Interviewer: What is the target, and where is the site?

Designer: It is a DUF3224 domain-containing protein from Actinomycetes. The binder, a nanobody, is modelled against several strands and their neighbouring loops. All structures, and all verdicts on whether a mutation helps binding, are computed rather than measured.

Interviewer: The target sequence is: MNETHRATGSIESKSWEQSDFAGGDGPALAVAKGSDLYRGGIEGEAEWQGLTCTAADGSGSFDSLQRTRCTLGGRTGSFVLRMTGTFEATGDSRADWSVVPGSGTGELAGLAGSGGYESTAGTHTYTLTYHFE

The starting nanobody, our first baseline, is: QVQLVESGGGLVQAGGSLRLSCAASGRTVSDLTMGWFRQAPGKERDIVAAIRARSDATYYADSVKGRFTISRDNAKNTVYLQMNSLKPEDTAVYYCNAYPGLFISTGASASWGQGTQVTVSS

The predicted pose of the binder on its target:
Amino acid sequence: MNETHRATGSIESKSWEQSDFAGGDGPALAVAKGSDLYRGGIEGEAEWQGLTCTAADGSGSFDSLQRTRCTLGGRTGSFVLRMTGTFEATGDSRADWSVVPGSGTGELAGLAGSGGYESTAGTHTYTLTYHFE
Amino acid sequence: QVQLVESGGGLVQAGGSLRLSCAASGRTVSDLTMGWFRQAPGKERDIVAAIRARSDATYYADSVKGRFTISRDNAKNTVYLQMNSLKPEDTAVYYCNAYPGLFISTGASASWGQGTQVTVSS
Repeated sequence: MNETHRATGSIESKSWEQSDFAGGDGPALAVAKGSDLYRGGIEGEAEWQGLTCTAADGSGSFDSLQRTRCTLGGRTGSFVLRMTGTFEATGDSRADWSVVPGSGTGELAGLAGSGGYESTAGTHTYTLTYHFE
Repeated sequence: QVQLVESGGGLVQAGGSLRLSCAASGRTVSDLTMGWFRQAPGKERDIVAAIRARSDATYYADSVKGRFTISRDNAKNTVYLQMNSLKPEDTAVYYCNAYPGLFISTGASASWGQGTQVTVSS
């Protein structure tokens, strides 16, 4: 029996770093990493690292992994999200994510789920629909 | 389409402080990833600090962490670099730049100011 739960909230991005690679004609490629603060249904801190592909106009896409150390629905532990997303020249962005199977630790052992985030001017919000196996 | 004007450079003794300003026009600074780069004589232009569009996430080169702070004032459409505990190796021309989107790009889409000289005497 797998009861489904839903967490929503906001993300505050704190820091990032990046390094370009494989220069040449076409979109710019970078390895990027950073840290974010999660509030709401997820309360905690996250570290992520990914690859970005940025067109000349500033729009692009990314693929990343994120470890989140948090309290989720009253349970404390950590888990890994795999995410893919896009961003526009305005900085608006969106991503889809899923919990990496087997990545939950502590009270989050067995965590499975999916969701994503949207970021626009003044808002950066997420949803995670999850259950425990 | 964004124009950038730097100010606030000058001569300062080691251990001192300066605040650089980058006034933008044509675009709103919160819609841009804004940064500061510096170039010492005979060297390449290196990133110093940046503040990301939409989220105020910051980036600092290792050589300036803990000493420099980048910030954004949306009402004045201006980005600042507060430089504390200055060292002679911080001597350089400092350039403000702006990138559309969320990440620093080394391509031709970046907009640059004309630079402001910072000289740190020992």

How do they meet?

Designer: The binder's three CDR loops surround target Trp16. In CDR2, Thr58 makes backbone hydrogen bonds with target Lys14 and Trp16, while CDR3 reaches target Gln18, Phe87 and Ala89.

Interviewer: What happens in CDR3 with valine in place of Phe103 and leucine in place of Ile104?

Designer: Predicted affinity is lower. Val103 keeps target Phe87 and gains Thr54, but loses Trp16, Gln18 and Thr52. Leu104 retains only a backbone hydrogen bond to target Gln18. Reduced packing is the likely cause.

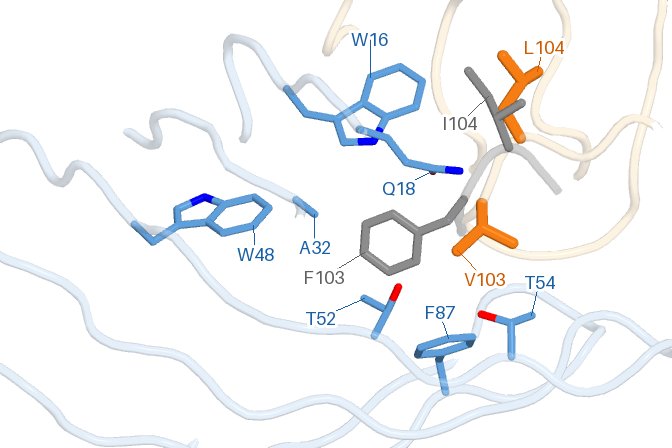
Valine in place of Phe103 and leucine in place of Ile104 near target Trp16 and Phe87, with old side chains gray, new ones orange and target residues blue. Only one of the repeated predictions is pictured each time, with dashes for its possible hydrogen bonds; only those that persist from model to model count as bonds in the text.

Interviewer: And glutamine in place of Arg52, with phenylalanine in place of Tyr99?

Designer: The modelled interaction gets stronger, and this candidate becomes the baseline. In CDR2, Gln52 still rests against target Trp16 but loses arginine's hydrogen bond to Ser13. Neither ring at CDR3 position 99 makes steady contact, so the contacts don't explain the gain.

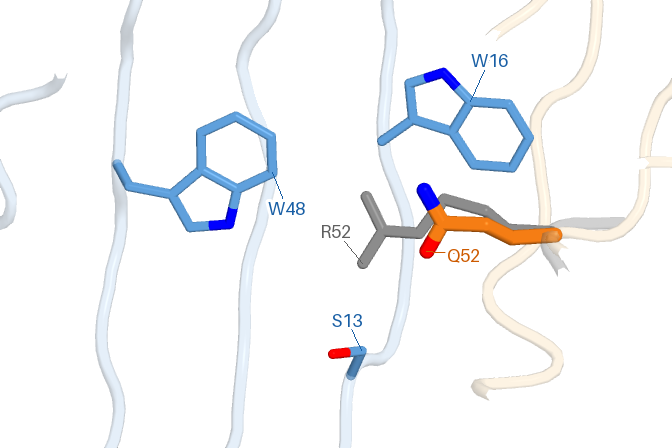
Glutamine in place of Arg52, near target Ser13 and Trp16.

Interviewer: What about tyrosine in place of Asp31 in CDR1 and phenylalanine in place of Ser109 in CDR3?

Designer: Predicted affinity is much lower, and the pose changes. Position 109 trades a backbone hydrogen bond with target Ala56 for packing around Glu12, Lys14 and Leu37. Position 31 loses its faint contact with target Ala89 and Thr90.

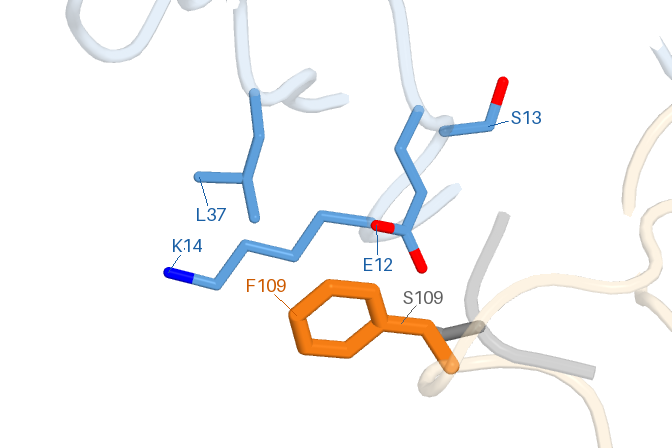
Phenylalanine in place of Ser109, near target Glu12, Lys14 and Leu37, with the old binder laid onto the new pose.

Interviewer: Phenylalanine in place of Ile104 and aspartate in place of Thr106, both in CDR3?

Designer: That pair is predicted to boost binding and joins the baseline. Phe104 keeps isoleucine's contacts with target Trp16 and Gln18, where a broad aromatic ring may fit better. Binder Phe99 now meets target Gly58. Asp106 has no steady contact, but its contribution can't be separated out.

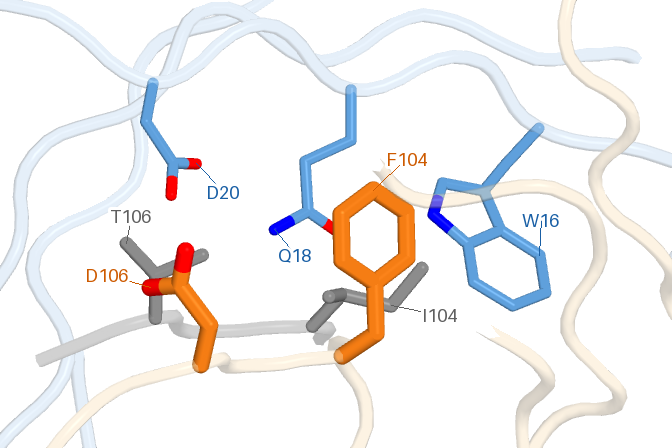
Phenylalanine in place of Ile104 and aspartate in place of Thr106, with target Trp16, Gln18 and Asp20.

Interviewer: How does glycine in place of Ala57 fare, with aspartate in place of Pro100?

Designer: The modelled interaction gets far weaker, with no reliable pose. In the baseline, CDR2's Ala57 lies against target Ser13 and Trp16, and CDR3's Pro100 against target Ala89. Both replacements may loosen their loops and sacrifice nonpolar contact.

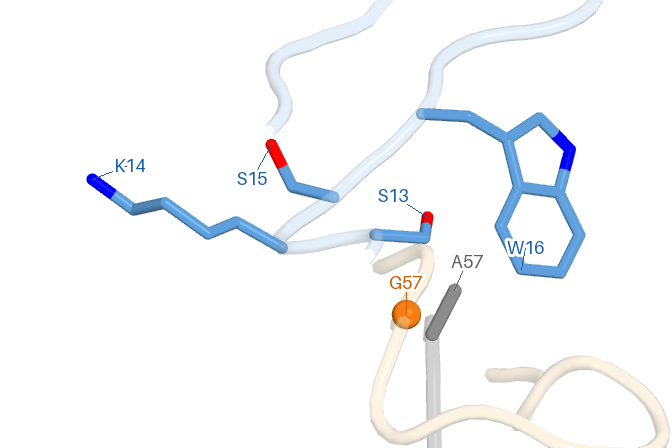
Glycine in place of Ala57, near target Ser13 and Trp16.

Interviewer: Within CDR2, arginine in place of Gln52 and phenylalanine in place of Tyr59?

Designer: Predicted affinity is essentially unchanged, so the baseline stays. Both positions still touch target Trp16, and Phe59 keeps target Glu17, suggesting that the tyrosine hydroxyl is dispensable.

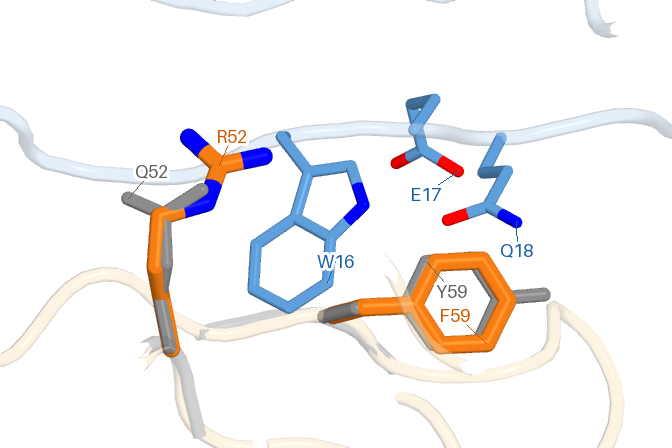
Arginine in place of Gln52 and phenylalanine in place of Tyr59, near target Trp16 and Glu17.

Interviewer: What of asparagine in place of Asp56 in CDR2, plus isoleucine in place of Phe104?

Designer: This is predicted to diminish binding. Position 56 only grazes the target either way. Ile104 keeps the backbone hydrogen bond to target Gln18 but stops packing against it, which may favor the larger ring.

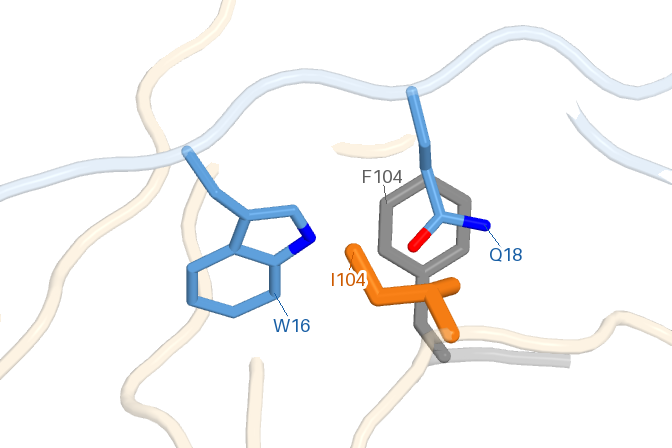
Isoleucine in place of Phe104, near target Trp16 and Gln18.

Interviewer: Suppose isoleucine in place of Phe104 comes with tyrosine in place of Phe99?

Designer: The modelled interaction gets weaker. Ile104 loses target Trp16 this time, and the more polar Tyr99 only brushes target Gly58. Either loss could matter.

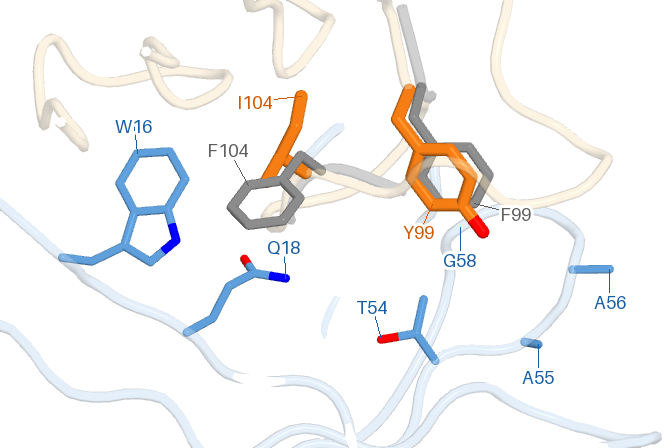
Isoleucine in place of Phe104 and tyrosine in place of Phe99, with target Trp16 and Gly58.

Interviewer: And phenylalanine in place of Leu102, with valine in place of Phe104?

Designer: Predicted affinity is far lower. Phe102 adds target Ser93 to leucine's contacts with Phe87 and Gly91, but Val104 loses target Trp16. Binder Pro100 and Gly101 also release target Ala89, perhaps because the bulkier neighbour shifts CDR3.

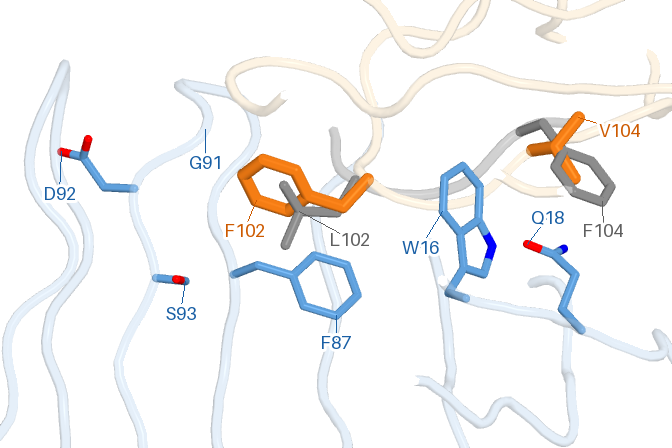
Phenylalanine in place of Leu102 and valine in place of Phe104, with target Trp16, Phe87 and Ser93.

Interviewer: Threonine in place of Ile51 in CDR2, and leucine in place of Phe103?

Designer: They are predicted to diminish binding sharply. Position 51 skims target Trp16 before and after. Leu103 keeps target Gln18 and Thr52 but loses Trp16 and Phe87, suggesting that a ring is needed to span those aromatics.

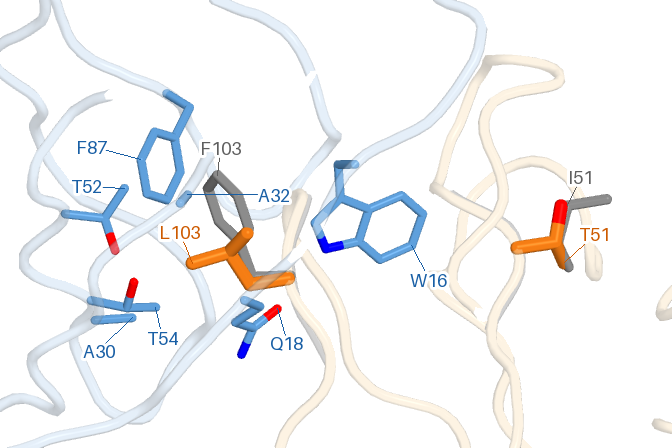
Threonine in place of Ile51 and leucine in place of Phe103, with target Trp16, Thr52 and Phe87.

Interviewer: What if leucine in place of Phe103 accompanies histidine in place of Asp56?

Designer: Predicted affinity is lower than the baseline's. Leu103 again misses target Trp16 and Phe87, the probable cost, while His56 remains peripheral near target Lys14.

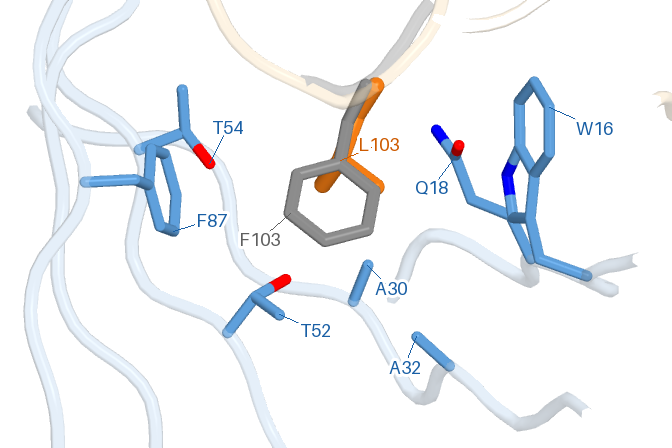
Leucine in place of Phe103, with target Trp16, Gln18 and Phe87.

Interviewer: How about valine in place of Phe104 and threonine in place of Ser105?

Designer: This candidate's modelled interaction is weaker. Unlike serine, Thr105 reaches target Ala28 and Thr54, but Val104 keeps only its backbone hydrogen bond to target Gln18. The new packing apparently can't replace the ring's.

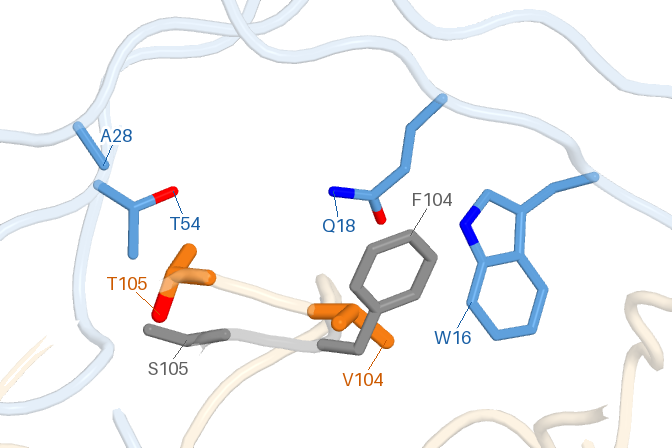
Valine in place of Phe104 and threonine in place of Ser105, with target Gln18, Ala28 and Thr54.

Interviewer: Alanine in place of Phe99, with proline in place of Leu102?

Designer: Much lower predicted affinity follows. Ala99 loses target Gly58, and Pro102 keeps target Phe87 but loses Gly91. Binder Thr58 also loses its hydrogen bond to target Lys14. Smaller side chains and proline's constrained backbone could both contribute.

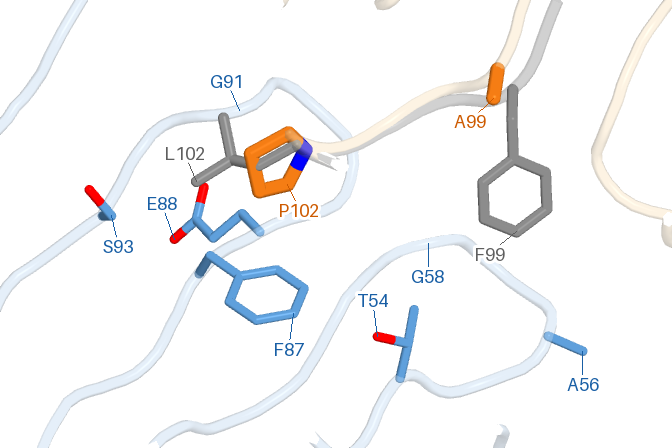
Alanine in place of Phe99 and proline in place of Leu102, with target Gly58, Phe87 and Gly91.

Interviewer: What comes of glutamine in place of both Arg54 and Phe104?

Designer: The modelled interaction gets much weaker, and no trustworthy pose emerges. In the baseline, CDR2's Arg54 lightly touches target Asp92, and Phe104 covers target Trp16. Losing the positive charge or the aromatic surface might be responsible.

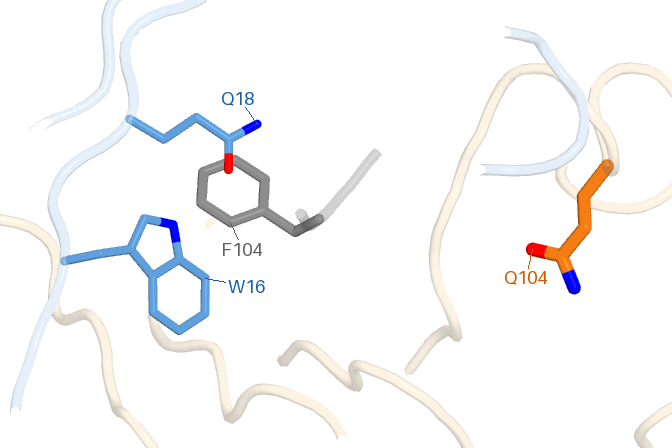
Glutamine in place of Phe104, near target Trp16 and Gln18, with the candidate laid onto the baseline's pose.

Interviewer: And tryptophan in place of Phe99, with tyrosine in place of Phe103?

Designer: These are predicted to diminish binding greatly. Tyr103 keeps phenylalanine's partners, while Trp99 only grazes target Gly58. The contacts hardly explain so large a drop, though the added hydroxyl or bulk may fit poorly.

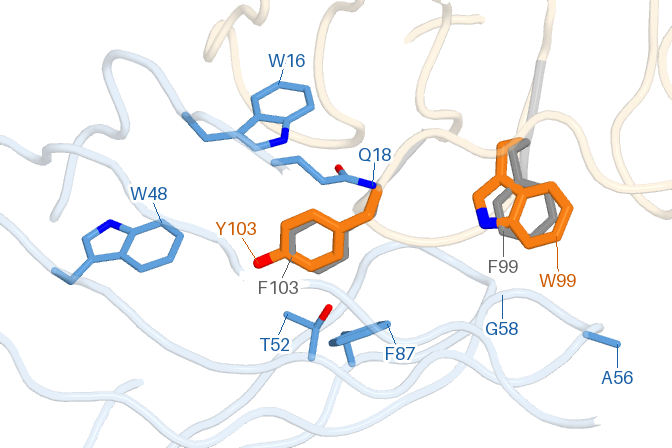
Tryptophan in place of Phe99 and tyrosine in place of Phe103, with target Trp16, Gly58 and Phe87.

Interviewer: Which design comes out best?

Designer: The one carrying Gln52, Phe99, Phe104 and Asp106. Its predicted affinity is far higher than the starting design's, and its interface is modelled with moderate confidence.

Its sequence is: QVQLVESGGGLVQAGGSLRLSCAASGRTVSDLTMGWFRQAPGKERDIVAAIQARSDATYYADSVKGRFTISRDNAKNTVYLQMNSLKPEDTAVYYCNAFPGLFFSDGASASWGQGTQVTVSS

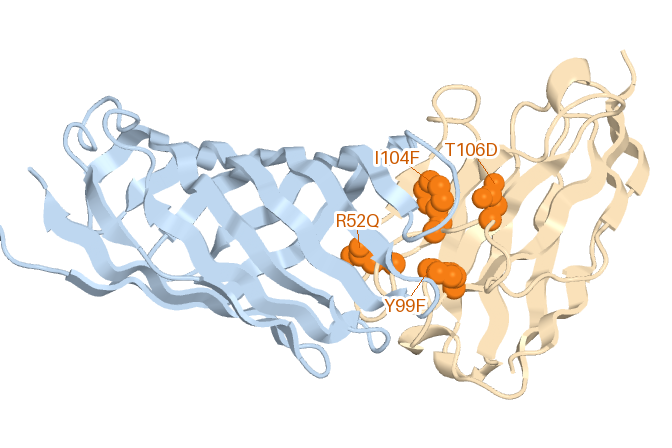
The final complex, with the target pale blue, the binder pale orange and side chains that differ from the start as orange spheres.

Interviewer: So what does this target want from a binder?

Designer: The predictions favor enclosing target Trp16 with binder Thr33, Ala50, Gln52, Ala57, Tyr59, Phe103 and Phe104. Binder Thr58, Gly101 and Phe104 add backbone hydrogen bonds, and framework Lys65 forms a salt bridge with target Glu17. Arginine at 52 together with phenylalanine at 59 is tolerated.

In CDR3, they favor phenylalanine at 103 bridging target Trp16 and Phe87, another at 104 over target Trp16 and Gln18, leucine at 102 against target Phe87, and probably phenylalanine at 99. Because mutations come in pairs, these individual preferences are inferences. The predictions argue against shrinking those rings, making them more polar, adding bulk at 102 or 109, or loosening the loops at 57 and 100.